Side-chain replacements in a minibinder for a bacterial DUF4440 protein

A proline, its ring set in a strand just past a short loop, is the landmark of this site on a bacterial DUF4440 domain-containing protein. The binder facing it is a helical protein of 93 residues. All structures here are modelled, and every verdict on binding is a prediction from the modelled interface, not a measurement.

Target sequence: MPKGRIRRWYTALALALAGCAGAPTPDAPFEETLAAHIQAIQNRDLAALEATITADDELVLIFPGGQRTTTREEYLAFHREWFASDTWTMSFERVGVIEGRDFAVAMVRTLYEDVQDGVPVQSRSWLTLTFRNENGRWALFHDQNTRIP

Starting binder: DVLREKADRVRARLASGDDWHYATIFRYFIKKARKGISPEKLSAFLDSLEADPSLTPVEMLQRTFEFLEENLGDKIDKEQFKRLLEYAREREQ

Computed backbone of the complex, before any changes:
Amino acid sequence: MPKGRIRRWYTALALALAGCAGAPTPDAPFEETLAAHIQAIQNRDLAALEATITADDELVLIFPGGQRTTTREEYLAFHREWFASDTWTMSFERVGVIEGRDFAVAMVRTLYEDVQDGVPVQSRSWLTLTFRNENGRWALFHDQNTRIP
Amino acid sequence: DVLREKADRVRARLASGDDWHYATIFRYFIKKARKGISPEKLSAFLDSLEADPSLTPVEMLQRTFEFLEENLGDKIDKEQFKRLLEYAREREQ
Repeated sequence: MPKGRIRRWYTALALALAGCAGAPTPDAPFEETLAAHIQAIQNRDLAALEATITADDELVLIFPGGQRTTTREEYLAFHREWFASDTWTMSFERVGVIEGRDFAVAMVRTLYEDVQDGVPVQSRSWLTLTFRNENGRWALFHDQNTRIP
Repeated sequence: DVLREKADRVRARLASGDDWHYATIFRYFIKKARKGISPEKLSAFLDSLEADPSLTPVEMLQRTFEFLEENLGDKIDKEQFKRLLEYAREREQ
């Protein structure tokens, strides 16, 4: 029973466990990233919004009417255009959070208010925002809106 | 933000019952006011609305338009604001 063989096994296991320690702890608590994401929308701040989304090319956005986009570029293009309008206000009420180590989901109730050609407009939606831990940064990669009749 | 809280109280008064449209019009008016009018002037204006509980929603909106017109003049889209007031008047019963 060679001692060196057992010692080499435990060494390899220790290195494997160290190599599987997982992604680093996020730089900020999820609640801070969620608040920053919401504030970026309320403030029409595209750069601040971009800091809270995935760096990956895939980012799903589902609109209240059921249309969807699947790319980061489409997500930013939509918000760039939407932020150029100054007639709307959006209010957010967080109703639930499910937070794990690598993923987090926020459910938010939204109130959209606008004026269009002399007519007030109001709309309510559920907003489900799904984030993942991207190397120590919470990053949105799935954004779903469901209209509340 | 104390100013936002005052505006929200006035807006809540406008949203009583089933008539959300007065509150939404008021939000649009106050959003323009917050961008172009000093916080002190806007606060005093909001206090003046709260001080008179007998004002109807349309009277409150009319006073708000007059306040915006006096302080912002040509910096607001007066036609849009007038159409919103007409919308509110048409629904008043």

At the outset, binder helix 2 lies along the target's strands, with Trp20, Thr24 and Ile25 gathered around that proline, Pro120. Helix 5 meets the target from Val115 to Pro120. Each mutant is made from, and compared with, the best design so far, called the template.

1. What does Lys31→Arg do in helix 2? The mutant ranks higher and becomes the template. The lysine sits near target Arg44, a like charge. Arginine keeps that neighbor but adds a salt bridge to target Asp86, probably because its broad guanidinium group reaches the carboxylate more easily.

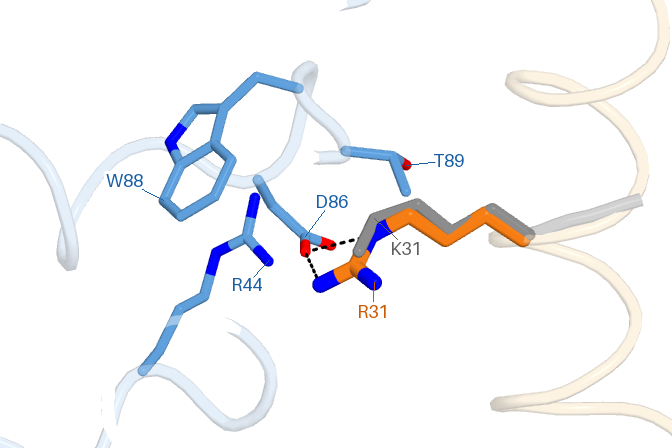
Lys31→Arg near target Arg44, Asp86, Trp88 and Thr89, with the old side chain gray, the new one orange and the target's residues blue. The close-ups each come from a single predicted structure, whose polar contacts are dashed; a bond that most other predictions lack is treated as absent in the text.

2. Does Ser16→Glu, in a binder loop, make a difference? The rank is about the same, and the template stays. Neither side chain makes lasting contact with the target, so the added charge has no evident partner there.

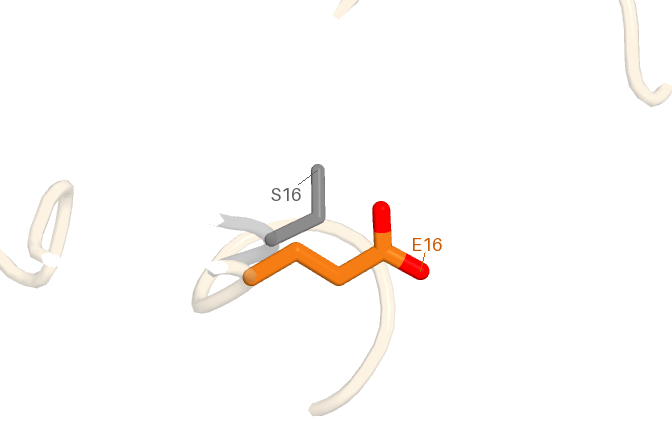
Ser16→Glu, with no target residue near enough to draw.

3. How does Tyr28→Ser in helix 2 fare? It ranks far lower. Tyrosine lies against target Thr87 and Val115, whereas serine reaches only Val115. Binder Arg31 trades its Asp86 salt bridge for contacts with target Arg44 and the Trp88 backbone, and binder Tyr87 leaves target Val119. Removing the ring seems to unsettle the surrounding interface.

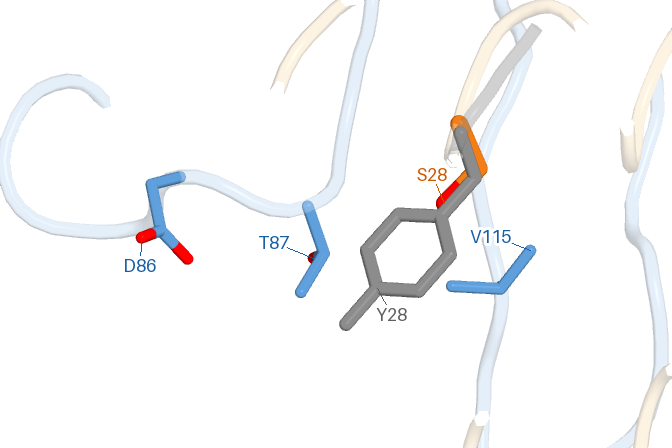
Tyr28→Ser beside target Asp86, Thr87 and Val115.

4. What follows from Arg27→Gln, also in helix 2? The predicted effect is neutral, and arginine is kept. Glutamine still rests against target Thr89 and Glu113 but gives up the salt bridge to Glu113. That charge pair appears dispensable here.

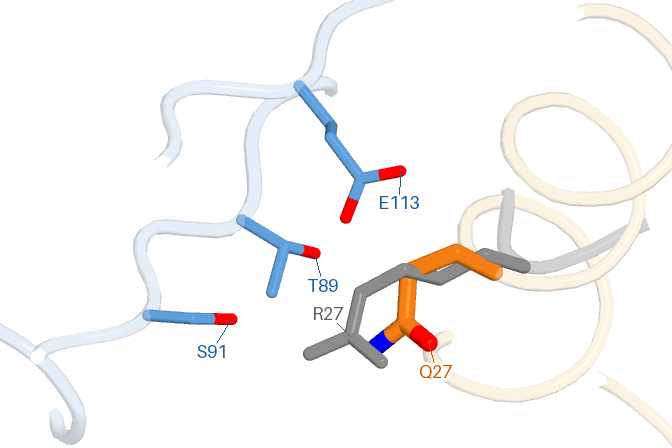
Arg27→Gln beside target Thr89, Ser91 and Glu113.

5. What about the helix 2 pair Tyr28→Asp/Lys35→Asn? This mutant ranks lower. Aspartate touches target Val115 but not Thr87, and asparagine only grazes target Asp86, with which lysine forms a salt bridge. Binder Arg27 and Arg31 find target Thr87, while Arg27 loses its bridge to Glu113 and binder His21 leaves Pro120. Lost ring packing and lost charge pairing could both contribute.

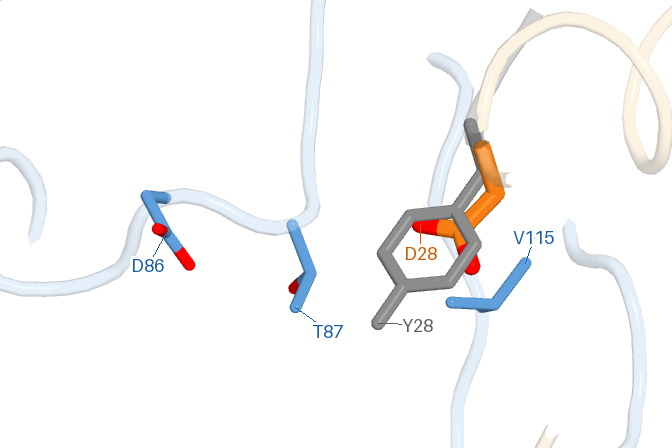
Tyr28→Asp beside target Asp86, Thr87 and Val115.

6. How does Arg83→Lys in helix 5 compare? The predicted effect is positive, and lysine is carried forward. Both residues lie against target Gly118, but lysine also forms a salt bridge with Asp117, so its shorter side chain may place the charge better for this loop. Binder Arg31 also gains a hydrogen bond to the target's Asp86 backbone.

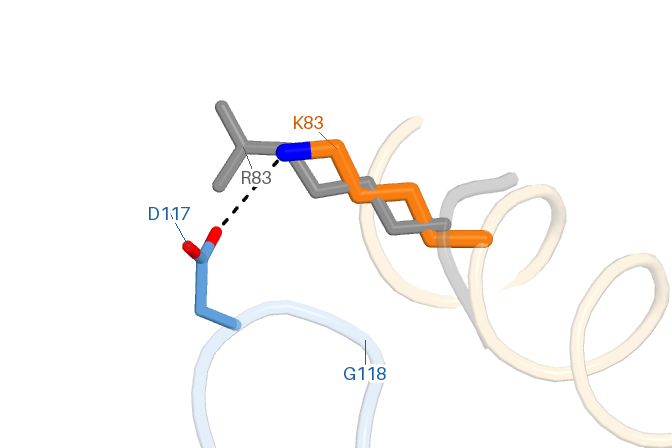
Arg83→Lys beside target Asp117 and Gly118.

7. What happens with Arg27→Leu/Leu84→Phe, in helices 2 and 5? The mutant ranks far below the template. In the template, Arg27 meets target Thr89 and Glu113, and Leu84 nestles against Val115, Gly118 and Val119. The mutant cannot be placed reliably, so its contacts are unknown. Phenylalanine may crowd the loop, or leucine may suit its polar neighbors poorly; neither is tested alone.

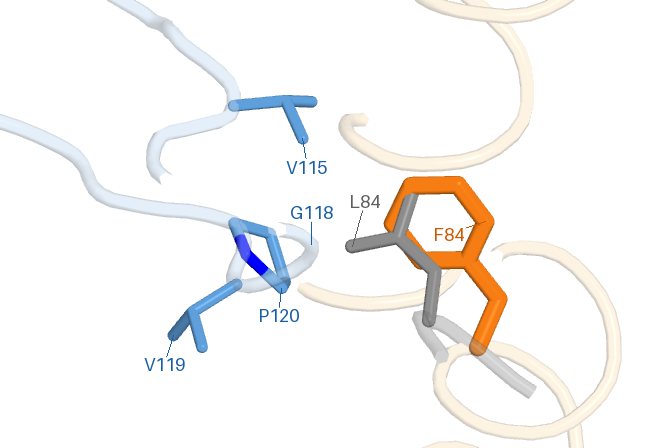
Leu84→Phe with target Val115, Gly118, Val119 and Pro120.

8. What does Lys32→Glu in helix 2 bring? The predicted effect is negative. A salt bridge with target Asp86 gives way to two negative charges side by side, and lost attraction plus added repulsion is the likely cause.

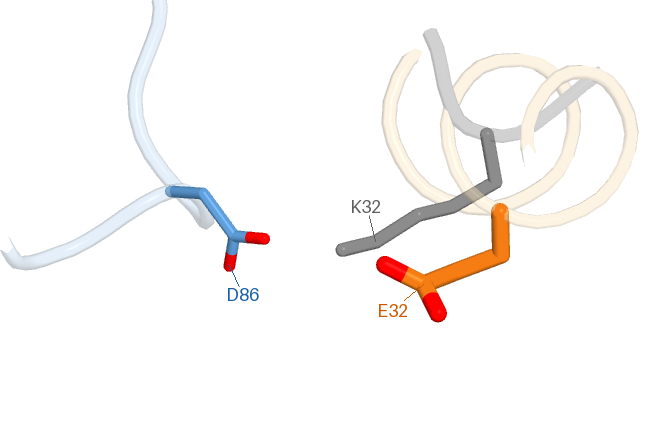
Lys32→Glu beside target Asp86.

9. Where does Arg27→Met/Lys35→Arg, both in helix 2, land? It ranks lower. Methionine holds none of arginine's contacts with target Thr89 and Glu113, while Arg35 preserves the salt bridge to Asp86. The visible loss is at position 27, although the paired replacements leave the cause uncertain.

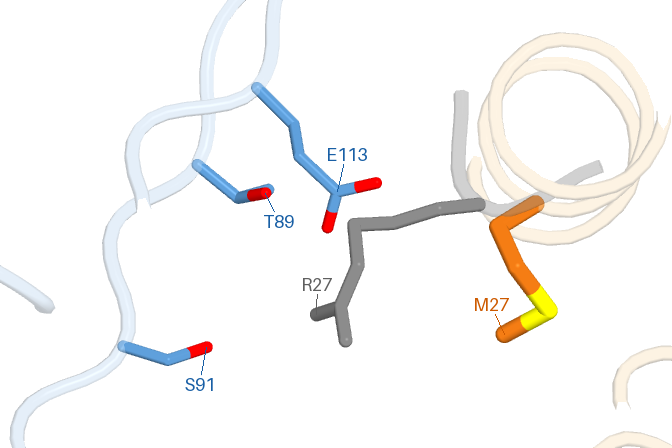
Arg27→Met with target Thr89, Ser91 and Glu113.

10. What comes of Arg27→Gln/Gln80→Leu, in helices 2 and 5? The predicted effect is strongly negative. The binder shifts on the target: position 27 leaves Thr89 and Glu113 and merely brushes Glu58. Gln80 touches target Asp117 and hydrogen-bonds to the Gly118 backbone, whereas Leu80 ends up against Gly100 and Phe103. Binder Leu84 and Tyr87 both lose target Val119. Giving up two polar attachments at once may let the binder slip.

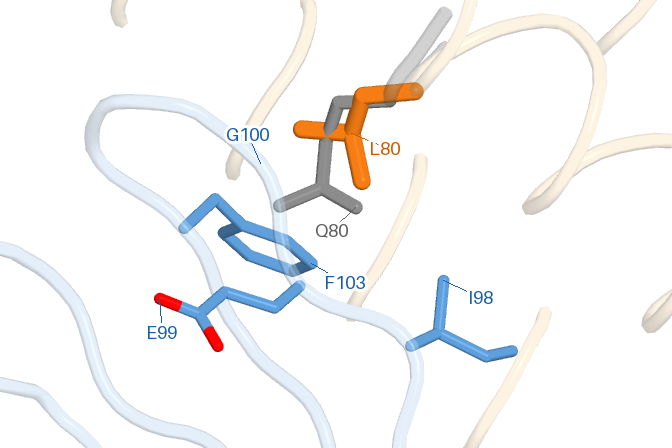
Gln80→Leu, with the old binder laid onto the new pose, near target Ile98, Glu99, Gly100 and Phe103.

11. How does Trp20→Tyr/Tyr87→Met, in helices 2 and 5, turn out? It ranks far lower. In the template, Trp20 covers target Pro120, Val121 and Gln122, and Tyr87 covers Val119 and Pro120. No dependable arrangement emerges for the mutant. Aromatic rings pack well against proline, so shrinking one and removing the other plausibly weakens this patch, though their shares cannot be separated.

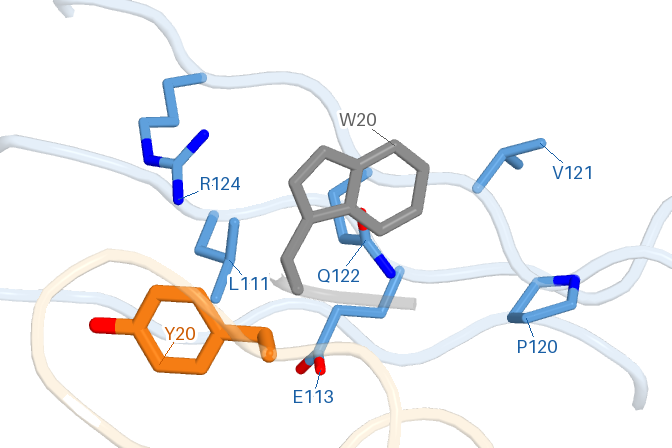
Trp20→Tyr with target residues including Pro120, Val121 and Gln122.

12. What does Gln80→Leu do by itself? The rank is essentially unchanged, and glutamine stays. Leucine loses the hydrogen bond to target Gly118 and only skims Thr87, Val115, Asp117 and Gly118. Binder Lys83 loses its salt bridge, Leu84 leaves Val119 and Arg27 packs less against Glu113, but new hydrogen bonds from Arg31 to target Thr89 and the Trp88 backbone may compensate. The large drop in mutant 10 thus seems to need both replacements.

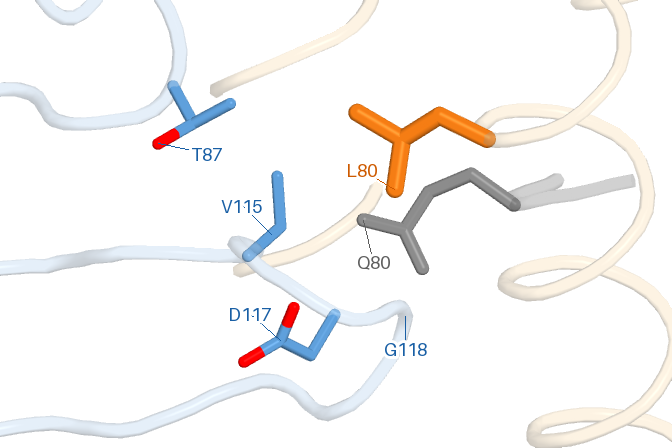
Gln80→Leu beside target Thr87, Val115, Asp117 and Gly118.

13. What is the effect of Tyr28→Phe in helix 2? The mutant ranks lower. Phenylalanine keeps the contacts with target Thr87 and Val115, though binder Tyr87 loses Val119. The hydroxyl appears to matter as well as the ring, but the contacts do not show why.

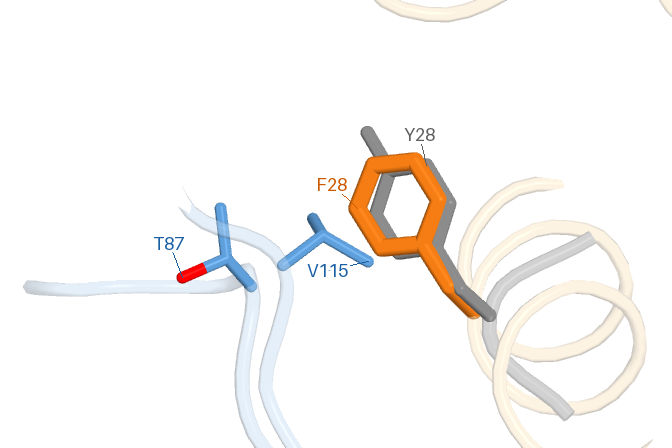
Tyr28→Phe beside target Thr87 and Val115.

14. How does Thr24→Val/Arg27→Gln in helix 2 perform? It ranks higher, and both replacements enter the template. Valine keeps threonine's packing against target Glu113 and Pro120 without its hydrogen bond to Glu113. Glutamine gives up Glu113 and only lightly touches Thr89. Since Arg27→Gln alone is neutral on an earlier template, the gain may come from a more hydrophobic side chain beside the proline, but valine is never tried alone.

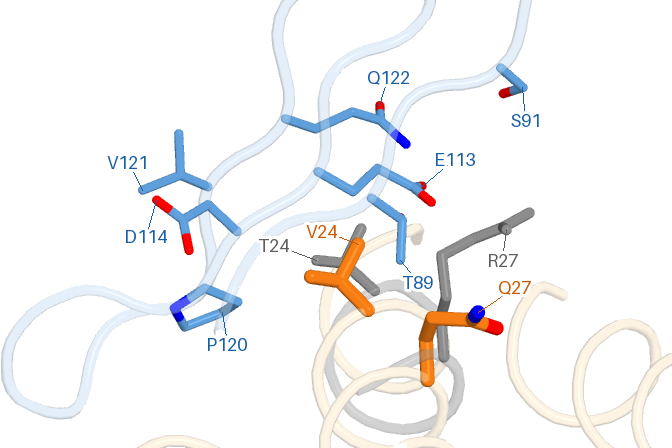
Thr24→Val/Arg27→Gln with target residues including Thr89, Glu113 and Pro120.

15. Does Ile30→Val in helix 2 change anything? The predicted effect is negligible, so isoleucine remains. Neither residue engages the target steadily. Binder Gln27 gains a hydrogen bond to target Thr89, with no evident benefit.

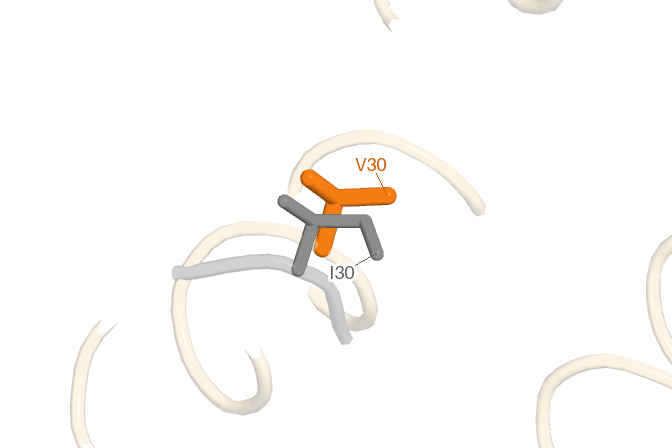
Ile30→Val, with no target residue within drawing distance.

The best design overall is mutant 14, carrying Thr24→Val/Arg27→Gln/Lys31→Arg/Arg83→Lys. It ranks far higher than the starting binder, and its interface is predicted with confidence.

Final binder: DVLREKADRVRARLASGDDWHYAVIFQYFIRKARKGISPEKLSAFLDSLEADPSLTPVEMLQRTFEFLEENLGDKIDKEQFKKLLEYAREREQ

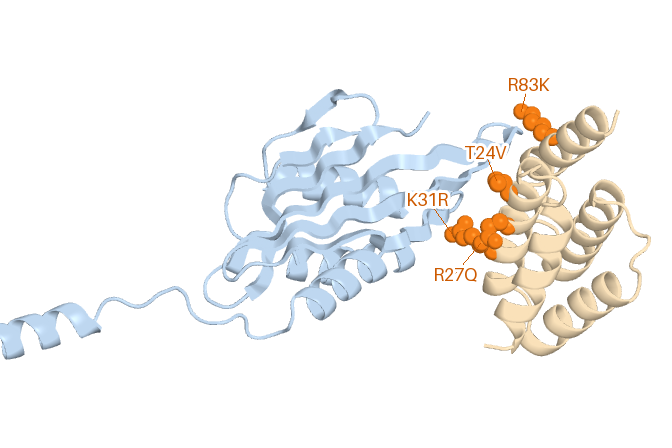
The final complex, with the target pale blue, the binder pale orange and the side chains that differ from the start as orange spheres.

What does this target want from a binder? The predictions favor aromatic and hydrophobic cover around target Pro120, supplied by binder Trp20, His21, Val24, Ile25 and Tyr87, with Leu84 against target Val115 through Val119. At binder position 28, tyrosine outranks serine, aspartate and even phenylalanine.

Around that core, they favor positive side chains facing the target's acidic loops: Arg31 and Lys32 at Asp86, and Lys83 at Asp117. Binder Arg11 pairs with target Glu113 but is never varied. Position 27 accepts arginine or glutamine, and Gln80 supplies a hydrogen bond to the target's Gly118 backbone.

The predictions argue against a negative charge facing target Asp86, against pairing Gln27 with Leu80, and against trimming both aromatic residues at binder positions 20 and 87. Leucine or methionine at 27 and phenylalanine at 84 also warrant caution, though each appears only alongside another replacement.